# Side-chain changes in a minibinder designed against gas vesicle protein GvpG

The site on Streptomyces gas vesicle protein GvpG sets a mixed chemical problem: its largely helical surface places aliphatic side chains beside tyrosines, glutamates and arginines. A binder has to cover the nonpolar groups without stranding charges away from water.

Target sequence: MLMIGWVLRQVVAAAEREYYDPANIQHALAELETQLDQGLIDETEFERQEDVLLDRLEEARQWANGTL

Starting 94-residue binder: DEDIEDLVNRLINILEKIFKSKLKIIIKNKEAKFDLALIAIKVLKRDFELYKDFIEAFDDDEDDDDKKLIDALLARIEEFIEELDELIEEFKKN

Computed backbone of the complex, before any changes:
Amino acid sequence: MLMIGWVLRQVVAAAEREYYDPANIQHALAELETQLDQGLIDETEFERQEDVLLDRLEEARQWANGTL
Amino acid sequence: DEDIEDLVNRLINILEKIFKSKLKIIIKNKEAKFDLALIAIKVLKRDFELYKDFIEAFDDDEDDDDKKLIDALLARIEEFIEELDELIEEFKKN
């Protein structure tokens, strides 16, 4: 009867962990750097995507502090 | 603690963020990293299917208001999955 609330809490936690985990964001930044080095994206596109990921790191800090 | 409505809204919100962020990168990498972009779409679809399946496995005996919220959540996740299926088909055409 109360299981659906627990399930939703677990799915929320898993999804938020995936999105906000600094290790996952750092892996995405490393992958982005590799794409630049391989010539798959140019420096302008790298900077744009890097800015998005750095903004997500700040959001993750806020989420970890419970402000989101 | 959060009630069902809060949890549903929070889940929809985070799934929207995940979908938007990953899709933007996938689409921008379509021409240069086609095989990796297609794998990324399929992985994202699998993740959303796992969330949907887990919720459905326990979607039973809720009151009428909670049932409406959970049905709407499942429908939204299904919409994400359908959009990913459309992208997979579009990628296969090119």

All structures and binding effects described here were computed, and however plausible, none was measured. Each design was made from, and compared with, the best binder so far, called the baseline. Mutations always refer to the binder.

## 1. L15R/I55V

The L15R/I55V variant was predicted to leave the binder far less able to bind, and it was discarded. Binder Leu15 had only grazed target Ala15, while Ile55 had packed against target Leu8. The variant yielded no reliable pose, so its contacts could not be read. A charge replacing a leucine and a shortened hydrophobic side chain were both possible causes.

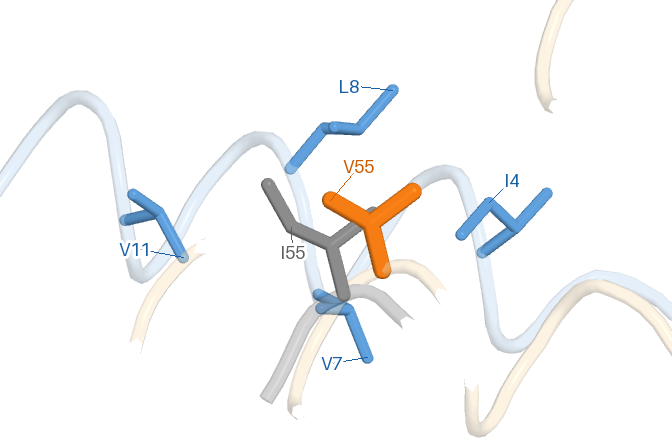
I55V laid onto the earlier pose near target Ile4, Val7, Leu8 and Val11, with the old side chain gray, the new one orange and target residues blue. Throughout, dashed lines are the polar contacts of just the one model drawn; only those that persist from model to model count as bonds in the text.

## 2. I4V/I14R/K17Q

All told, I4V/I14R/K17Q was expected to bind about as well as the baseline, which stayed in place. In the binder's first helix, Val4 barely reached target Leu8, where isoleucine had packed. Arg14 gave up isoleucine's contact with target Ala15 but formed a salt bridge to Glu16. Gln17 hydrogen-bonded to target Tyr19 and lacked lysine's salt bridge to Glu59. Gains and losses may have cancelled.

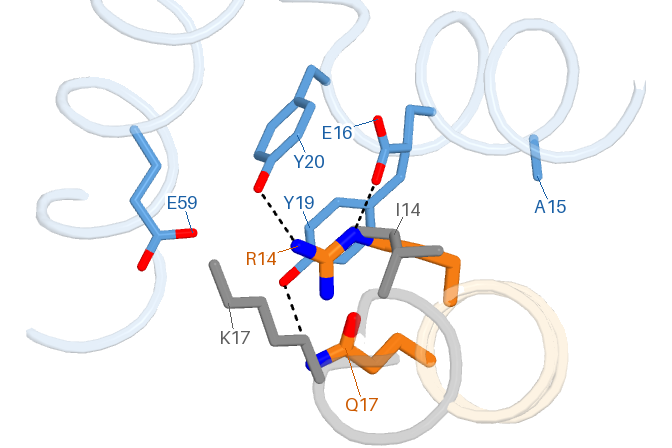
I14R and K17Q with target Ala15, Glu16, Tyr19, Tyr20 and Glu59.

## 3. F58M/L73I

Relative to the baseline, F58M/L73I weakened the predicted interaction and was dropped. Binder loop residue Phe58 had rested on target Met3 and Val7; methionine lay against Ile4, Val7 and Leu8 instead. Binder Ile4 and Ile55 both lost their packing on target Leu8, suggesting that the flexible methionine displaced its neighbours. Binder position 73 remained marginal to the interface.

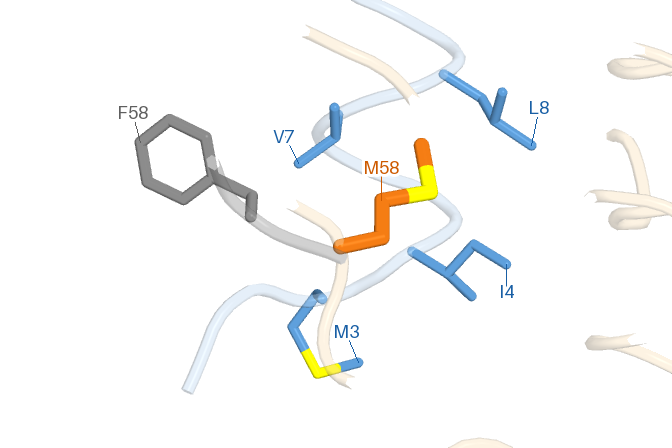
F58M with target Met3, Ile4, Val7 and Leu8.

## 4. L11K/D59W/E62I

L11K/D59W/E62I was computed to leave the binder much less able to bind, with no dependable pose, and was rejected. Binder Leu11 had covered target Val11 and Val12, a nonpolar surface that offers lysine no countercharge. However, the variant also replaced two acidic loop residues near target Ile4 with hydrophobic ones, so the loss could not be assigned to one mutation.

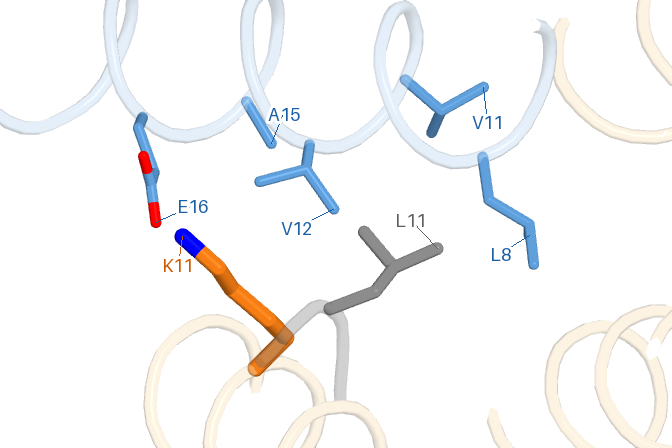
L11K laid onto the earlier pose near target Leu8, Val11, Val12, Ala15 and Glu16.

## 5. K28G/A40Q

Overall, K28G/A40Q was predicted to bind much more strongly, and it became the baseline. Binder Lys28 had formed a salt bridge with target Glu45 but also sat near the like charge of Arg48. Glycine hardly touched either. Binder Lys24 now made a backbone hydrogen bond with target Arg48 and packed on Val52, while binder Ile25 reached target Gln49.

Removing bulk and repulsion may have let this end of the first helix settle against the target. Binder position 40 made no lasting contact before or after, although an indirect contribution remained possible.

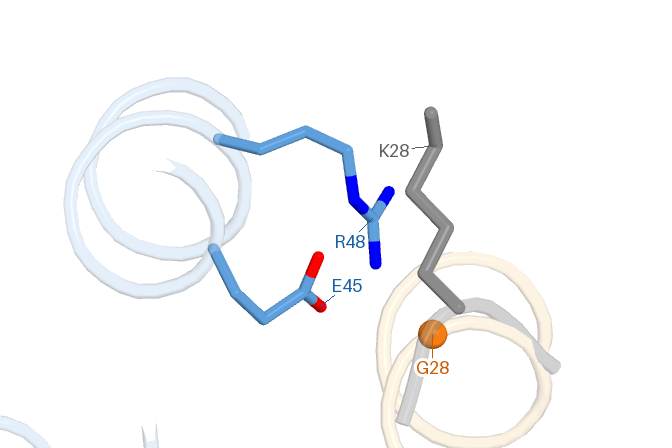
K28G with target Glu45 and Arg48, the old binder laid onto the new pose.

## 6. K24P/I39T

Against the new baseline, K24P/I39T made the modelled interaction weaker and was not kept. Binder Pro24 retained the backbone hydrogen bond with target Arg48 but lost lysine's packing on Val52. Proline has a shorter reach and tends to distort helices, either of which could have mattered. Neither residue at binder position 39 held a steady contact.

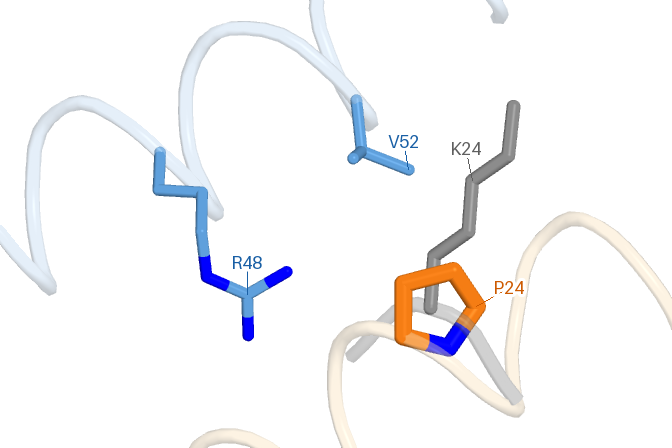
K24P with target Arg48 and Val52.

## 7. K17R/A32E/I55T

K17R/A32E/I55T was expected to leave the binder about as able to bind, and the baseline stood. Binder Arg17 preserved lysine's contacts with target Tyr19 and Glu59, adding a hydrogen bond to Tyr20 and packing on Leu68. Against this, binder Glu32 lay near the like charge of target Asp42, and Thr55 lost isoleucine's hold on target Leu8. That hold was apparently dispensable in this combination.

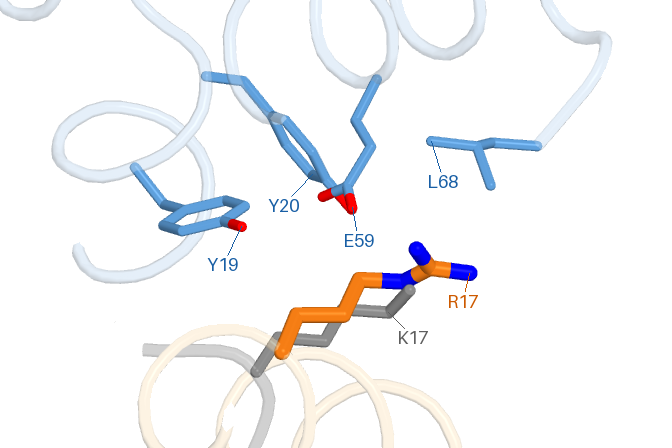
K17R with target Tyr19, Tyr20, Glu59 and Leu68.

## 8. L7G/K33V/Y51F

Taken together, L7G/K33V/Y51F gave far weaker predicted binding and was set aside. Binder Leu7 had packed on target Leu8 and Arg9, which glycine could not cover. Val33 lacked lysine's contacts with target Gln35, Leu40 and Ile41, and Phe51 kept target Val11 but lost Ala15. Binder Ile4, Leu11 and Ile18 also shed contacts, consistent with a general loosening of the hydrophobic face.

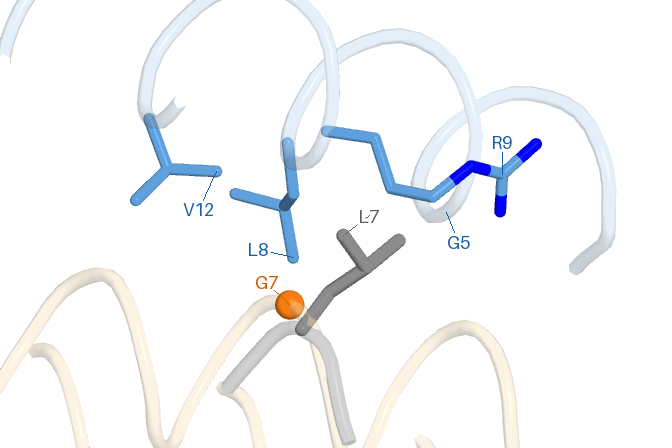
L7G with target Gly5, Leu8, Arg9 and Val12.

## 9. G28H/F58H/D59A

Compared with the baseline, G28H/F58H/D59A made the computed interaction much weaker, and it was abandoned. Binder His28 restored bulk against target Glu45, and the backbone hydrogen bond between binder Lys24 and target Arg48 disappeared. His58 kept target Val7 but lost Met3, while position 59 still only brushed target Ile4. Crowding at 28 and added polarity at 58 were both plausible explanations.

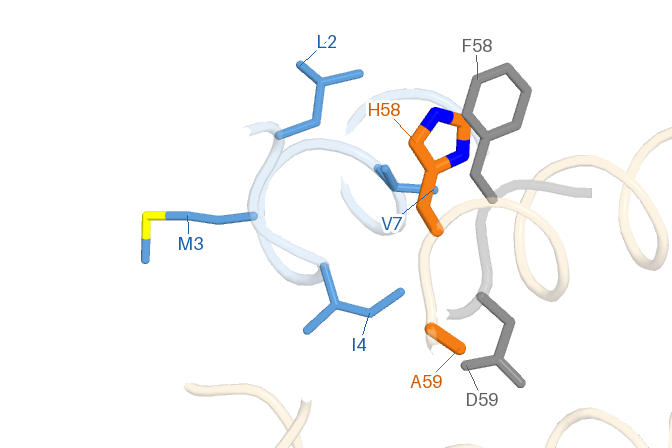
F58H and D59A with target Leu2, Met3, Ile4 and Val7.

## 10. K17P/I18G/F58V

K17P/I18G/F58V was predicted to leave the binder better able to bind, and it became the baseline. Binder Pro17 stayed on target Tyr19 and exchanged the Glu59 salt bridge for a backbone hydrogen bond with Arg56. Gly18 surrendered isoleucine's packing on target Ala15 and Tyr19. Val58, though smaller than phenylalanine, added target Ile4 to Met3 and Val7.

The pose shifted: binder Ser21 hydrogen-bonded to target Arg56, and binder Lys24 moved from target Arg48 and Val52 to pack on Gln49 and form a salt bridge with Glu45. Proline and glycine usually disfavor helices, but here they may have let the first helix adjust to the target. No mutation was tested alone.

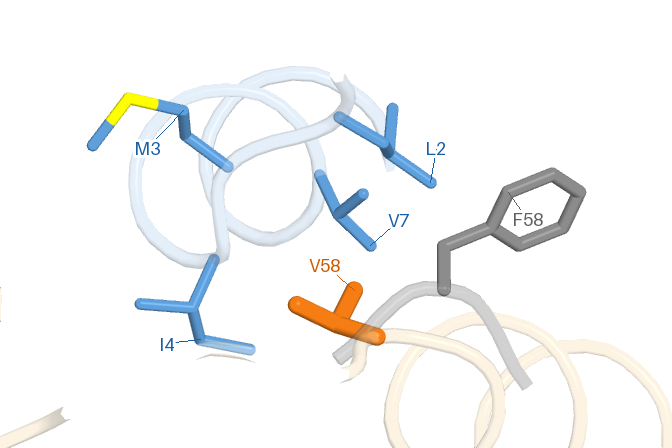
F58V with target Leu2, Met3, Ile4 and Val7.

## 11. K22A/D47R

All told, K22A/D47R was expected to bind far more weakly and was not retained. Alanine removed the salt bridge from binder Lys22 to target Glu18. Arg47, on the binder's second helix, paired with Glu18 instead, where aspartate had made no stable contact. Binder Pro17 lost its bond to target Arg56, and Lys24 its bridge to target Glu45. The two routes to Glu18 therefore seemed not to be interchangeable.

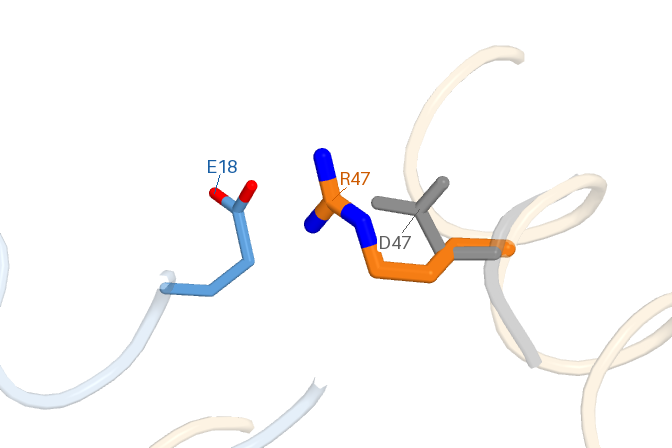
D47R with target Glu18, the old binder laid onto the new pose.

## 12. K24P/D63E

Relative to the baseline, K24P/D63E greatly weakened the predicted interaction and was discarded. Binder Pro24 lay on target Ala28, away from lysine's partners Glu45 and Gln49. The pose moved, taking binder Leu11 off target Val11 and Val12, and Ile14 off target Tyr20. Binder position 63 stayed clear of the target, suggesting that the disturbance spread along the first helix.

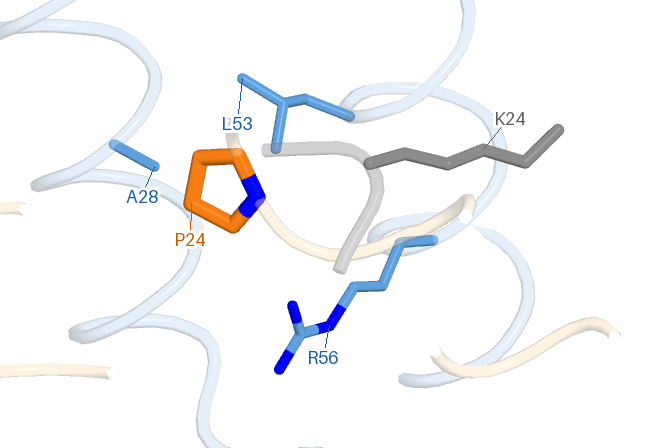
K24P with target Ala28, Leu53 and Arg56, the old binder laid onto the new pose.

## 13. K24P/I70V

K24P/I70V was modelled as leaving the binder far less able to bind, and the baseline was unchanged. Val70, in the binder's third helix, packed on target Ile4 as isoleucine had. Binder Pro24 again moved to target Ala28, and Leu11 and Ile14 lost the same contacts as in design 12. The recurrence with a different accompanying mutation implicated the proline.

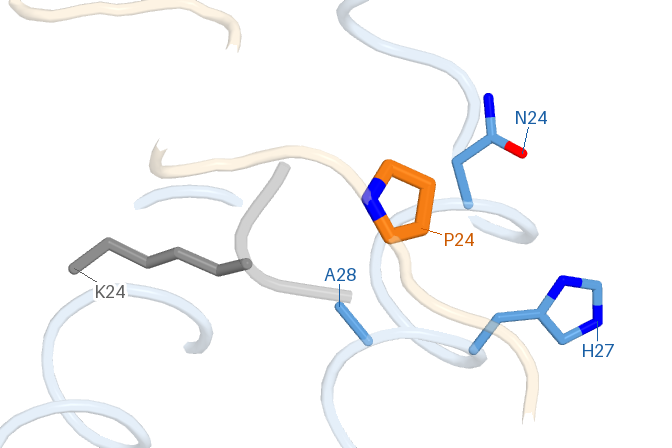
K24P with target Asn24, His27 and Ala28, the old binder laid onto the new pose.

## 14. K24P/D47R/I70V

In sum, K24P/D47R/I70V had much weaker computed binding and was rejected. Binder Arg47 formed a salt bridge with target Glu18 and Val70 remained on target Ile4, but Pro24 found no steady partner. Binder Leu11, Ile14 and Pro17 lost packing on target Val12, Tyr20 and Tyr19, respectively. The added charge pair evidently did not compensate.

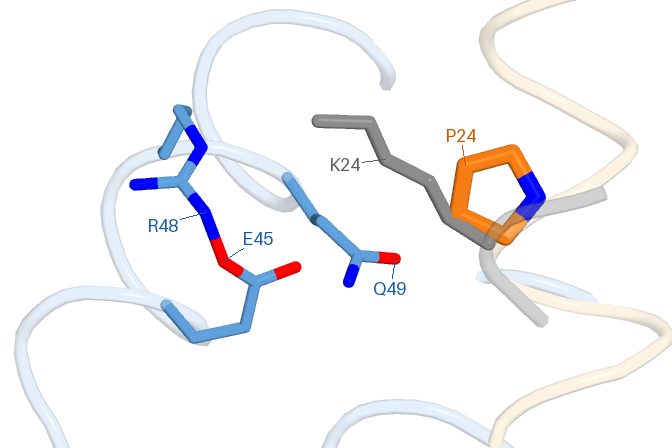
K24P with target Glu45, Arg48 and Gln49.

## 15. R10V/N29Q/K33Y

Measured against the baseline in the models, R10V/N29Q/K33Y made the predicted interaction far weaker and was dropped. Binder Arg10 had packed on target Val12 while pairing with Glu16, a dual role that valine cannot fill. Binder Asn29 had hydrogen-bonded to target Glu31 and Gln35, and Lys33 had only skimmed target Thr34. No trustworthy pose emerged to show which change mattered.

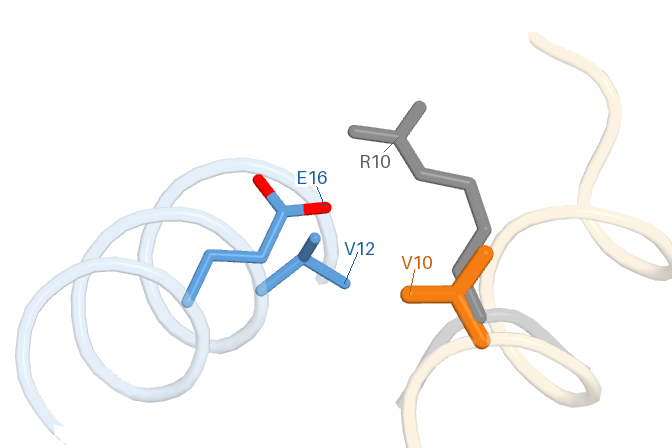
R10V with target Val12 and Glu16.

## 16. K22E/I25V/K33R

K22E/I25V/K33R was expected to leave the binder less able to bind, and it was not carried forward. Reversing the charge at binder position 22 removed the salt bridge to target Glu18. Val25 kept the backbone hydrogen bond with target Gln35 but lost isoleucine's packing on Ala28, Glu31 and Leu32. Binder Arg33 gained a salt bridge to target Glu31, apparently too little to offset this, while binder Gln40 lost its hydrogen bond to that glutamate.

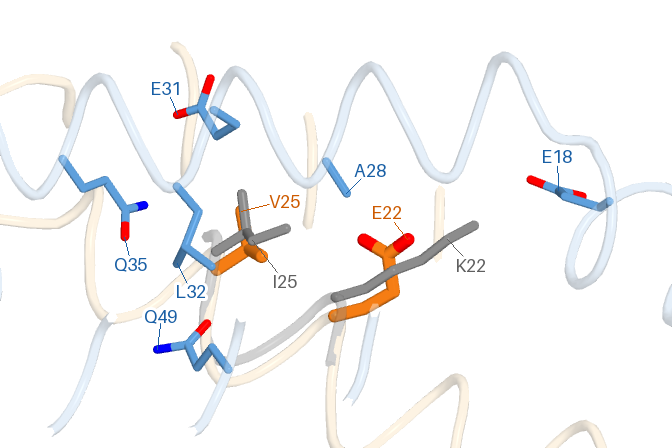
I25V and K22E with target Glu18, Ala28, Glu31, Leu32, Gln35 and Gln49.

## 17. L36K/D47R/I70V

All told, L36K/D47R/I70V was predicted to bind much as the baseline did, and it was not adopted. Binder Lys36 and Arg47 formed new salt bridges with target Glu31 and Glu18, respectively, and Val70 kept target Ile4, but binder Lys24 lost its bridge to target Glu45. Tolerance of D47R and I70V here pointed toward K22A in design 11 and K24P in designs 13 and 14. It also suggested that proline's cost went beyond losing the Glu45 bridge.

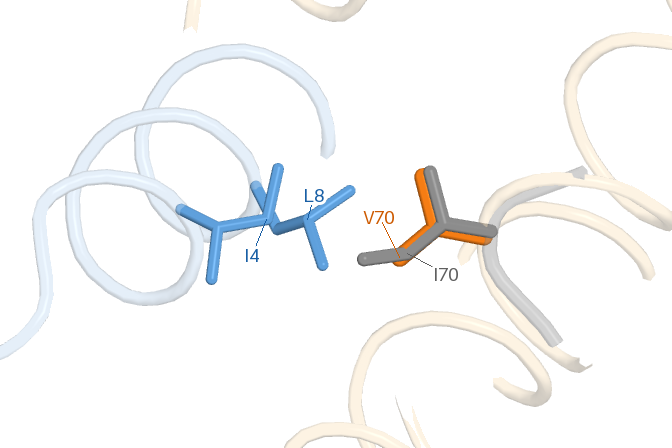
I70V with target Ile4 and Leu8.

## The resulting binder and what the site favors

Design 10 was the best overall. It carried K17P/I18G/K28G/A40Q/F58V, had a confidently modelled interface, and was predicted to bind far better than the starting binder.

Final sequence: DEDIEDLVNRLINILEPGFKSKLKIIIGNKEAKFDLALIQIKVLKRDFELYKDFIEAVDDDEDDDDKKLIDALLARIEEFIEELDELIEEFKKN

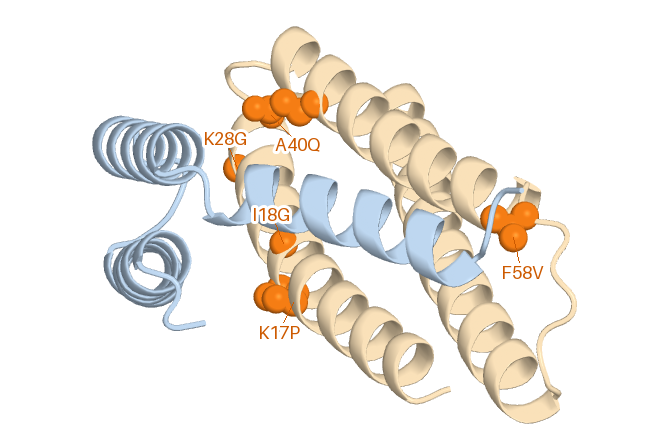
The final complex, with the target pale blue, the binder pale orange and side chains that differ from the start shown as orange spheres.

The predictions favored a hydrophobic face over the target's first helix. Binder Leu7, Leu11, Ile14 and Tyr51 covered the stretch from target Gly5 to Tyr20, and compact Val58 fitted against target Met3, Ile4 and Val7. Further along, binder Ile25 supplied nonpolar bulk against target Ala28, Glu31 and Leu32. Positions 4, 14, 55 and 70 tolerated substitution in some combinations.

Around this face, the models favored positive side chains at binder positions 10, 22 and 24, opposite target Glu16, Glu18 and Glu45. Hydrogen bonds joined binder Pro17 and Ser21 to target Arg56, and binder Asn29 to target Glu31 and Gln35. Glycine at binder positions 18 and 28 accompanied the predicted gains, perhaps by making room.

The clearest thing to avoid was proline at binder position 24. With less certainty, since mutations came in groups, the predictions disfavored losing Lys22, stripping the side chain at 7, placing charge at 11 or 15, restoring bulk at 28, and using methionine or histidine at 58. Extra salt bridges did not by themselves improve predicted binding.